# Shaping a minibinder against a Flavobacteriales RNA polymerase

The target is an RNA polymerase from unclassified Flavobacteriales, possibly a single domain of it: MKTQNSTYHIKTDMILAEQIEIDLAKKDLSKFSVLYERYYLQIFKFIYQRVETELQAAEICSDVFIKVMENLKTYKTSEIPFASWLYRIARNTIYTNYKQGKKFRQVNFSSNDLINLTEETYEEQLDKLGIVVEALKKLSHEETELIEMKYFEKRTYFEISNIMGITENNAKIKTFRVIQKLKQLTKLAL

The starting design is a 66-residue minibinder: MASQAKVIAKIVGDEEFAEELKEKIEKKLKSSDDLINFLKGLVKALRAYANGEITPEEFKEEVLKL

Co-folded model of the target and the binder:
Amino acid sequence: MKTQNSTYHIKTDMILAEQIEIDLAKKDLSKFSVLYERYYLQIFKFIYQRVETELQAAEICSDVFIKVMENLKTYKTSEIPFASWLYRIARNTIYTNYKQGKKFRQVNFSSNDLINLTEETYEEQLDKLGIVVEALKKLSHEETELIEMKYFEKRTYFEISNIMGITENNAKIKTFRVIQKLKQLTKLAL
Amino acid sequence: MASQAKVIAKIVGDEEFAEELKEKIEKKLKSSDDLINFLKGLVKALRAYANGEITPEEFKEEVLKL
Repeated sequence: MKTQNSTYHIKTDMILAEQIEIDLAKKDLSKFSVLYERYYLQIFKFIYQRVETELQAAEICSDVFIKVMENLKTYKTSEIPFASWLYRIARNTIYTNYKQGKKFRQVNFSSNDLINLTEETYEEQLDKLGIVVEALKKLSHEETELIEMKYFEKRTYFEISNIMGITENNAKIKTFRVIQKLKQLTKLAL
Repeated sequence: MASQAKVIAKIVGDEEFAEELKEKIEKKLKSSDDLINFLKGLVKALRAYANGEITPEEFKEEVLKL
């Protein structure tokens, strides 16, 4: 079984089957188990990339699914894809913990993530890794989110717009501005 | 369920706990309120563990009682 979004979203022909599962779970939460297992690991990984410890991520992930189940009756497929709705709740729950005096939001980068962000040769990328890391630390919270979702997680602007509650065009424009800011910061450091 | 049980077992440093926890969660999925109440209890146990209020053994006991 394959999806068009092998990473985050269910295939079009599977969307109708998932809607049936969601409608059943709205009437009887014992039917939520298939959705819980389908999405648990990807939501946990999304949270873990944004917090300091696996323990924090497990706590927040459990809070997210509690919120999902308690608010499932209000979810509307016509307004937002189900996966995007889960990520929006996860994003908001991470923010709540950040505002309550938990440690600074942590961004976990891999060398492959940095390679995807740059367009230079592997050798040139290695020489610039420290400069790029320092530039990324200068981004605002929103700017960091755009880079994480677009370049590290390779989400579409449609997905990003739904997760952040902005228009797709606004997501494109803001992301372009963040890339220009990073190019300026890395050139100044060179 | 297997994914969550493995995550929690890794957190407490007891990979064999994963199978016990998996079976516990699968039983909780049989009732509409049982999963929510389990997750609420799990959040409280995770916070107590994170704060150093309980040991890994106490955490496992608390979770299996949920």

The site is a helical face of the target, where Tyr36, Tyr40, Phe44, Leu55, Ile66 and Met69 offer aromatic and aliphatic surface. Among them lie the hydroxyl of Ser62 and the acidic Glu37, Glu54, Glu59, Asp63 and Glu70. The binder meets this face mainly with helices 1 and 3, helped by the end of helix 2.

Every structure and binding change here is a computational prediction, not an observation. Each round edits the best design so far, called the incumbent.

## The acidic residues and the centre of the site

Problem: Arg47, on binder helix 3, lies against target Glu59 and forms salt bridges with Glu59 and Asp63. What does R47A do?

Solution: It is predicted to bind far worse. Alanine only grazes Glu59, both bridges vanish, and binder Val43 loses contact with target Asp63. The likely cost is the loss of a long, positive side chain able to serve two carboxylates at once.

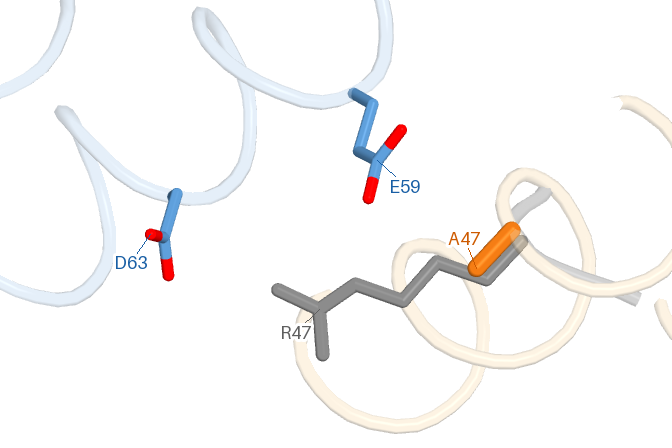
R47A beside target Glu59 and Asp63, with the old side chain gray, the new one orange and target residues blue. Each close-up shows one of several predicted models, with close polar atoms joined by dashes; the discussion ignores those that don't recur across predictions.

Problem: Binder Ile11, on helix 1, touches target Glu54 and Leu55, while Leu39, on helix 3, touches target Tyr36 and Ile66. How do I11P and L39H fare together?

Solution: The pair scores above the start and becomes the incumbent. Pro11 keeps only Leu55. His39 retains leucine's partners and hydrogen-bonds to target Tyr36 and Ser62, although binder Gln4 loses its own bond to Tyr36. Pairing with both hydroxyls plausibly helps, but this round cannot separate the edits.

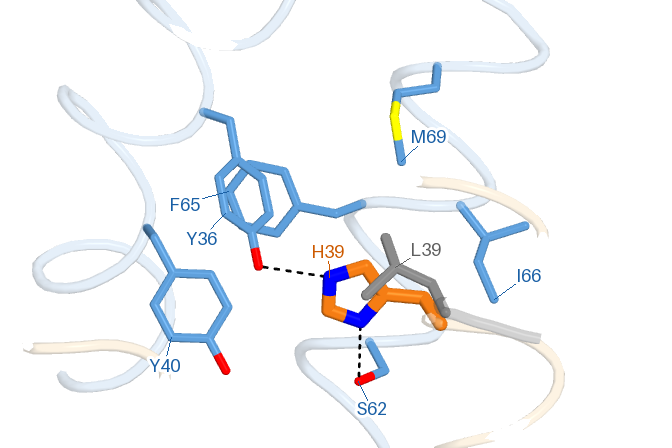
L39H among target residues including Tyr36, Ser62 and Ile66.

Problem: Gln4, on binder helix 1, rests against target Tyr36 and Tyr40. How do these rings receive Q4L?

Solution: The edit is predicted to be deleterious. Leu4 keeps Tyr40 but loses Tyr36, while binder Met1 picks up both. Glutamine's longer reach and polar tip may suit this spot better than a branched hydrocarbon.

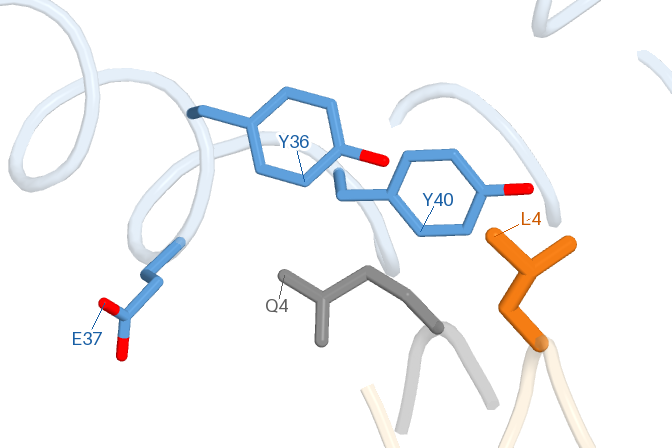
Q4L with target Tyr36, Glu37 and Tyr40.

Problem: Binder His39 hydrogen-bonds to target Tyr36 and Ser62 and touches Ile66. What happens if H39L restores leucine while Pro11 stays?

Solution: This design scores below the incumbent, so histidine remains. Leucine touches all three residues, plus target Phe65, and binder Gln4 regains its bond to Tyr36. Leucine's side chain cannot hydrogen-bond, however, which suggests that satisfying the hydroxyls matters more here than extra nonpolar contact.

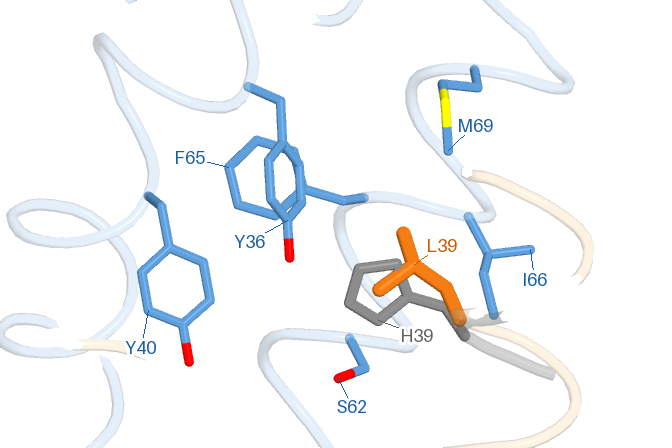
H39L with target Tyr36, Ser62, Phe65 and Ile66.

## The edge around target Glu54 and Leu55

Problem: Binder Ile8, on helix 1, only brushes target Tyr40, and Tyr49, on helix 3, leans on target Leu55. What follows from I8V with Y49R?

Solution: The pair is predicted to bind worse. Val8 has no lasting target contact, and Arg49 scarcely reaches Leu55. Losing an aromatic cover for that leucine may be the cause, though shortening residue 8 could also loosen the binder's own packing.

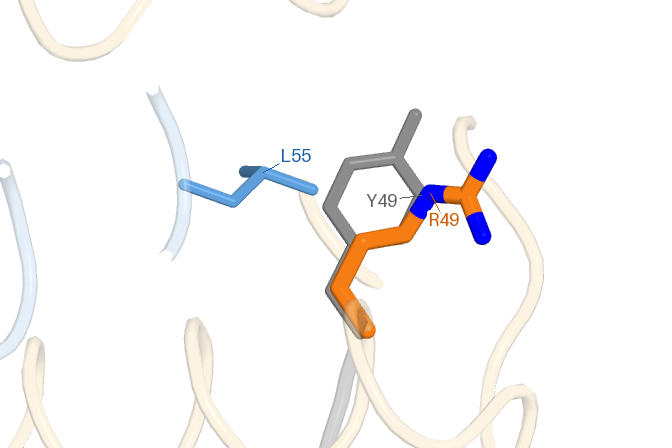
Y49R next to target Leu55.

Problem: Binder Lys10, on helix 1, forms a salt bridge with target Glu54, and Ala50, on helix 3, touches target Leu55. Where do K10R and A50K leave the design?

Solution: It is predicted to bind better, and both edits join the incumbent. Arg10 preserves the Glu54 bridge, while Lys50 trades Leu55 for a bridge to target Glu59. Added positive charge beside an acidic patch is a plausible reason, but neither edit is tested alone.

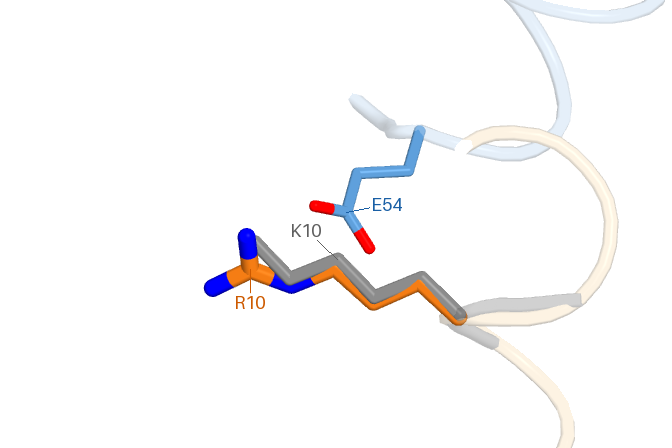
K10R facing target Glu54.

## The patch around target Met69

Problem: Leu35, on binder helix 3, sits against target Tyr36 and Met69. What does a ring do here, in L35F?

Solution: The variant scores below the incumbent. Phe35 has the same partners, and binder Leu29 loses its contact with Tyr36. The ring may displace a neighbour while adding little of its own.

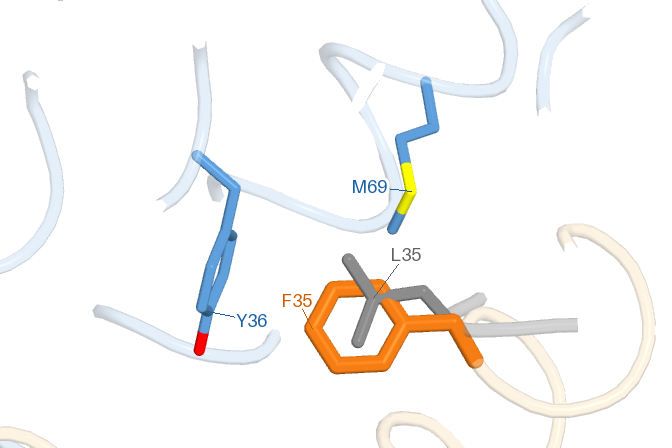
L35F alongside target Tyr36 and Met69.

Problem: Binder Val7, on helix 1, contacts target Phe44, and Ile36, on helix 3, contacts target Met69. How does V7E with I36F compare?

Solution: The combination is predicted to be deleterious. Both positions gain target neighbours, Leu41 for Glu7 and Ile66 and Glu70 for Phe36. Yet binder Arg10 and Lys40 lose their respective bridges to target Glu54 and Glu70. Those losses, or a carboxylate placed against nonpolar surface, may outweigh the added packing.

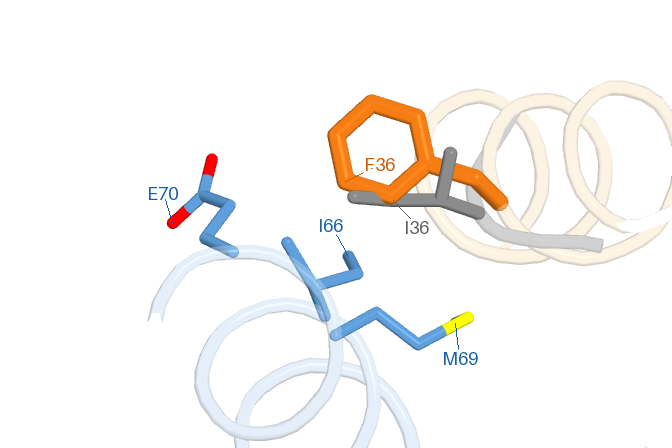
I36F with target Ile66, Met69 and Glu70.

## The two ends of the interface

Problem: Binder Arg10 pairs with target Glu54, and neighbouring Pro11 rests on target Leu55. What if R10G and P11K move the positive charge along by one residue?

Solution: The result scores far below the incumbent. Gly10 makes no stable target contact, and Lys11 touches Glu54 and Leu55 without replacing the salt bridge. Charge probably needs the proper geometry to help, and flexible glycine may also weaken helix 1.

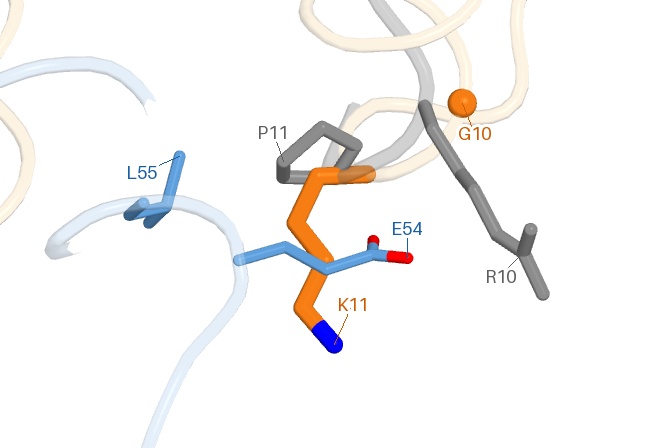
R10G and P11K near target Glu54 and Leu55.

Problem: Ser32, in the binder's loop between helices 2 and 3, makes only glancing contact with target Ser30. What comes of S32G?

Solution: The edit is predicted to be beneficial and is carried forward. Gly32 merely skims target Leu29 and Ser30, so contacts do not explain the gain. Glycine allows backbone angles that other residues resist, and may ease the turn.

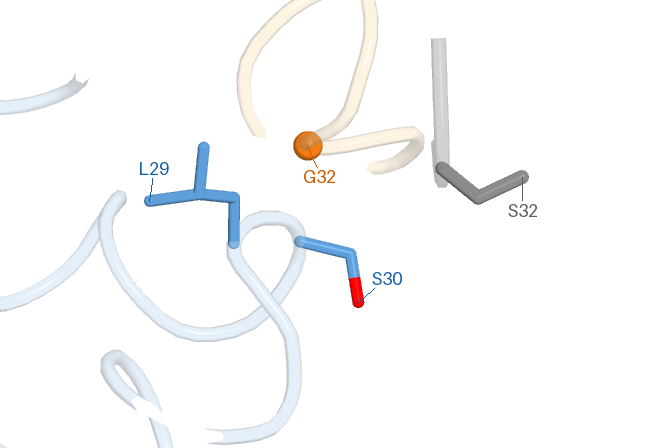
S32G near target Leu29 and Ser30, with the old binder laid onto the new pose.

Problem: On binder helix 2, Leu29 nestles against target Ser33, Tyr36 and Glu37, while Ser31 grazes target Ser30. What is the effect of L29K with S31M?

Solution: This design is predicted to bind far worse. Lys29 touches target Tyr36, Glu37 and Tyr40 but forms no salt bridge, and Met31 finds no regular partner. The binder shifts, and its Gln4 leaves both tyrosines. That rearrangement may be the cost, and either edit could drive it.

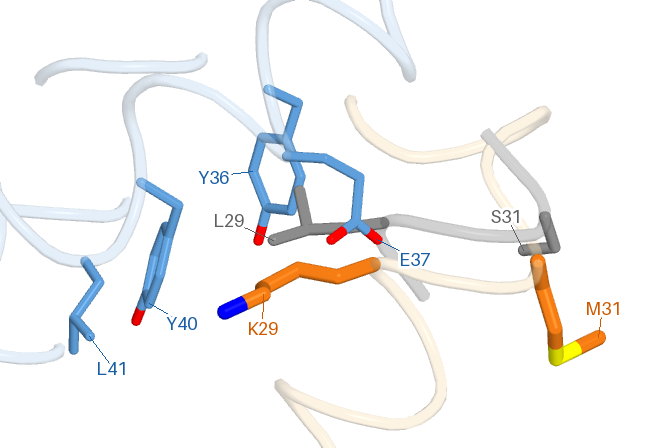
L29K and S31M with target Tyr36, Glu37, Tyr40 and Leu41, the old binder superimposed on the new pose.

Problem: Binder Lys50 forms a salt bridge with target Glu59. How does K50R, with the same charge in a larger group, perform?

Solution: It is predicted to be roughly neutral, and lysine stays. Arg50 keeps the bridge and adds contact with target Leu55 and Gln56. It also approaches the positive target Lys102, while binder Arg47 loses its bridge to target Asp63. Gains and losses appear to cancel.

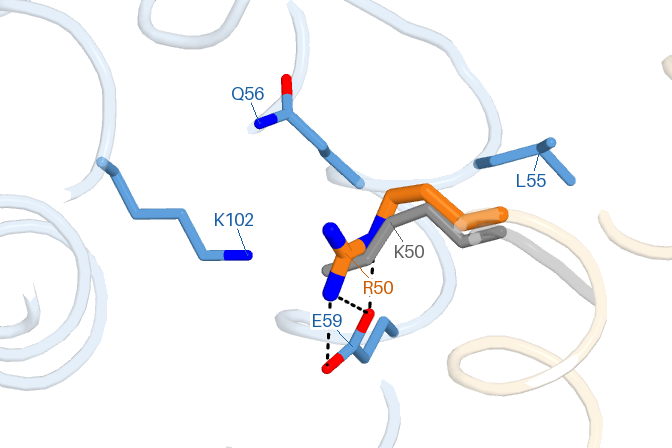
K50R among target Leu55, Gln56, Glu59 and Lys102.

Problem: Binder Pro11 touches target Leu55 from helix 1. What happens when P11I brings back the original residue?

Solution: The reversion scores below the incumbent. Ile11 contacts target Glu54 and Leu55, but elsewhere on the helix, binder Gln4, Val7 and Arg10 lose packing against target Tyr36, Tyr40 and Glu54, respectively. Proline often disrupts helices, yet here its constrained backbone may help position its neighbours.

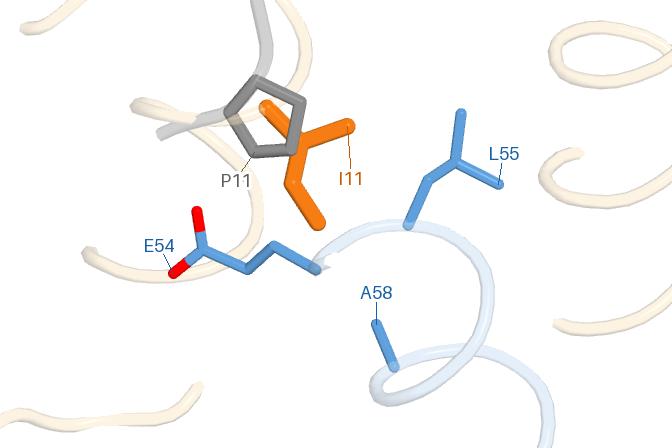
P11I beside target Glu54, Leu55 and Ala58.

## The target's tyrosines and the neighbouring helix

Problem: Binder Gln4 lies against target Tyr36 and Tyr40, and binder His39 hydrogen-bonds to target Tyr36 and Ser62. What if Q4F and H39L make both positions nonpolar?

Solution: The pair is predicted to bind worse. Phe4 leaves Tyr36 and contacts target Tyr40, Phe44 and Ala58, while Leu39 lacks histidine's hydrogen bonds. H39L alone scores below an earlier incumbent, so the phenylalanine's share is uncertain.

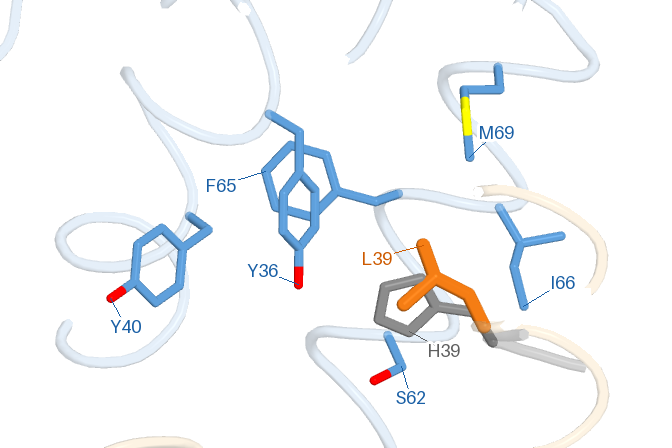
H39L amid target residues including Tyr36, Ser62 and Ile66.

Problem: Binder Ile8 lightly brushes target Tyr40, and binder Leu29 contacts target Ser33, Tyr36 and Glu37. How does the design respond to I8M with L29F?

Solution: It scores far below the incumbent. Met8 now settles against Tyr40, while Phe29 keeps Ser33 and Tyr36 but loses Glu37. These modest changes do not explain so large a drop, though either side chain might disturb the binder's own fold.

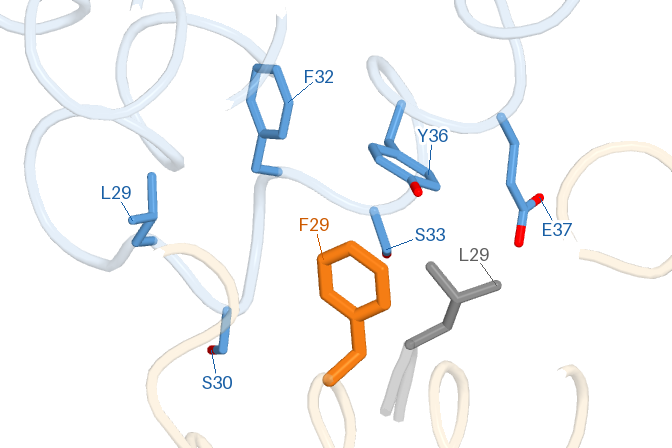
L29F with target residues including Ser33, Tyr36 and Glu37.

Problem: Leu46, on binder helix 3, lies against target Ala58 and Glu59. What does moving its branch point with L46I do?

Solution: The variant scores about level with the incumbent, which keeps leucine. Ile46 holds both contacts and adds target Leu55. This spot seems to accept either aliphatic shape.

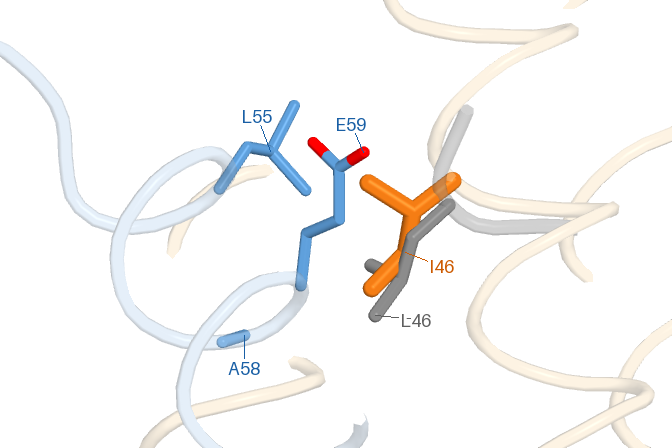
L46I next to target Leu55, Ala58 and Glu59.

Problem: Binder Gln4 still contacts target Tyr36 and Tyr40. How does Q4Y, which offers both a ring and a hydroxyl, fare?

Solution: It is predicted to be strongly deleterious. Tyr4 touches target Tyr40, Phe44, Ala58 and Cys61 and hydrogen-bonds to Ser62. Like leucine and phenylalanine here, however, it leaves Tyr36. Binder Val7 and Arg10 also lose packing against target Tyr40 and Glu54, respectively, suggesting that the ring gains its contacts by displacing helix 1.

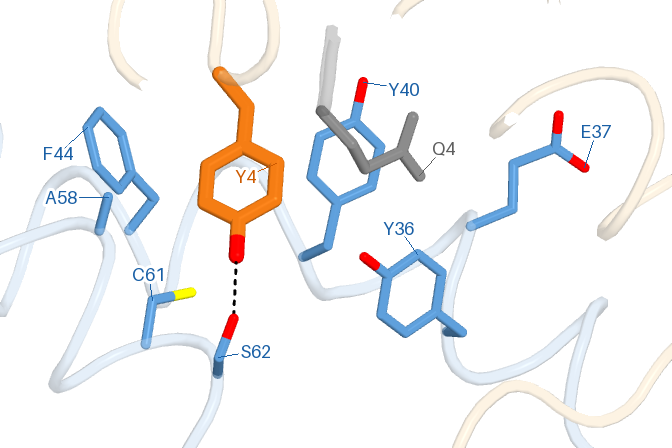
Q4Y among target Tyr36, Tyr40, Phe44, Ala58, Cys61 and Ser62.

Problem: Binder Leu29 sits against target Ser33, Tyr36 and Glu37. What is the effect of L29D alone?

Solution: The design is predicted to bind far worse. Asp29 loses leucine's packing and brings a negative charge close to Glu37. Repulsion and lost nonpolar contact probably both contribute, and a new hydrogen bond from binder Gln4 to Glu37 does not compensate.

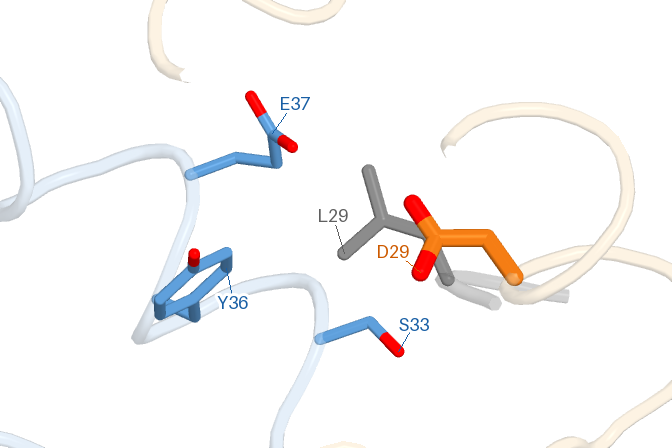
L29D with target Ser33, Tyr36 and Glu37.

## The whole interface

The best design carries K10R, I11P, S32G, L39H and A50K. It is predicted to bind far better than the start, with a confidently modelled interface.

Its sequence is: MASQAKVIARPVGDEEFAEELKEKIEKKLKSGDDLINFHKGLVKALRAYKNGEITPEEFKEEVLKL

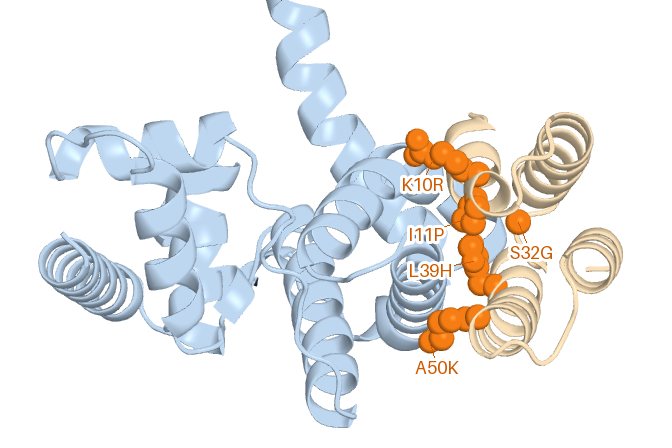
The final complex, with the target pale blue, the binder pale orange and side chains that differ from the start as orange spheres.

What does this target want from a binder? The predictions favor positive side chains placed to reach its acids: binder Arg47 for target Glu59 and Asp63, Lys50 or arginine for Glu59, Arg10 for Glu54, and Lys40 for Glu70. Arg47 has the most direct support. At the centre they favor binder His39, which hydrogen-bonds to target Tyr36 and Ser62, with binder Gln4 against the target's two tyrosines.

Around these, the favored packing is mostly aliphatic and moderate in size: binder Leu29 and Leu35 against target Tyr36, binder Ile36 against target Met69, and leucine or isoleucine at binder position 46. Binder Tyr49 and Pro11 cover target Leu55, and both Pro11 and the loop's Gly32 may help through backbone shape.

The predictions argue against trimming binder Arg47 to alanine, returning position 39 to leucine, putting an acid at 29, or fitting a ring at 4 or 35. Several variants gain local contacts and still score below the incumbent, so judge a new side chain by what its neighbours lose as well as by what it touches.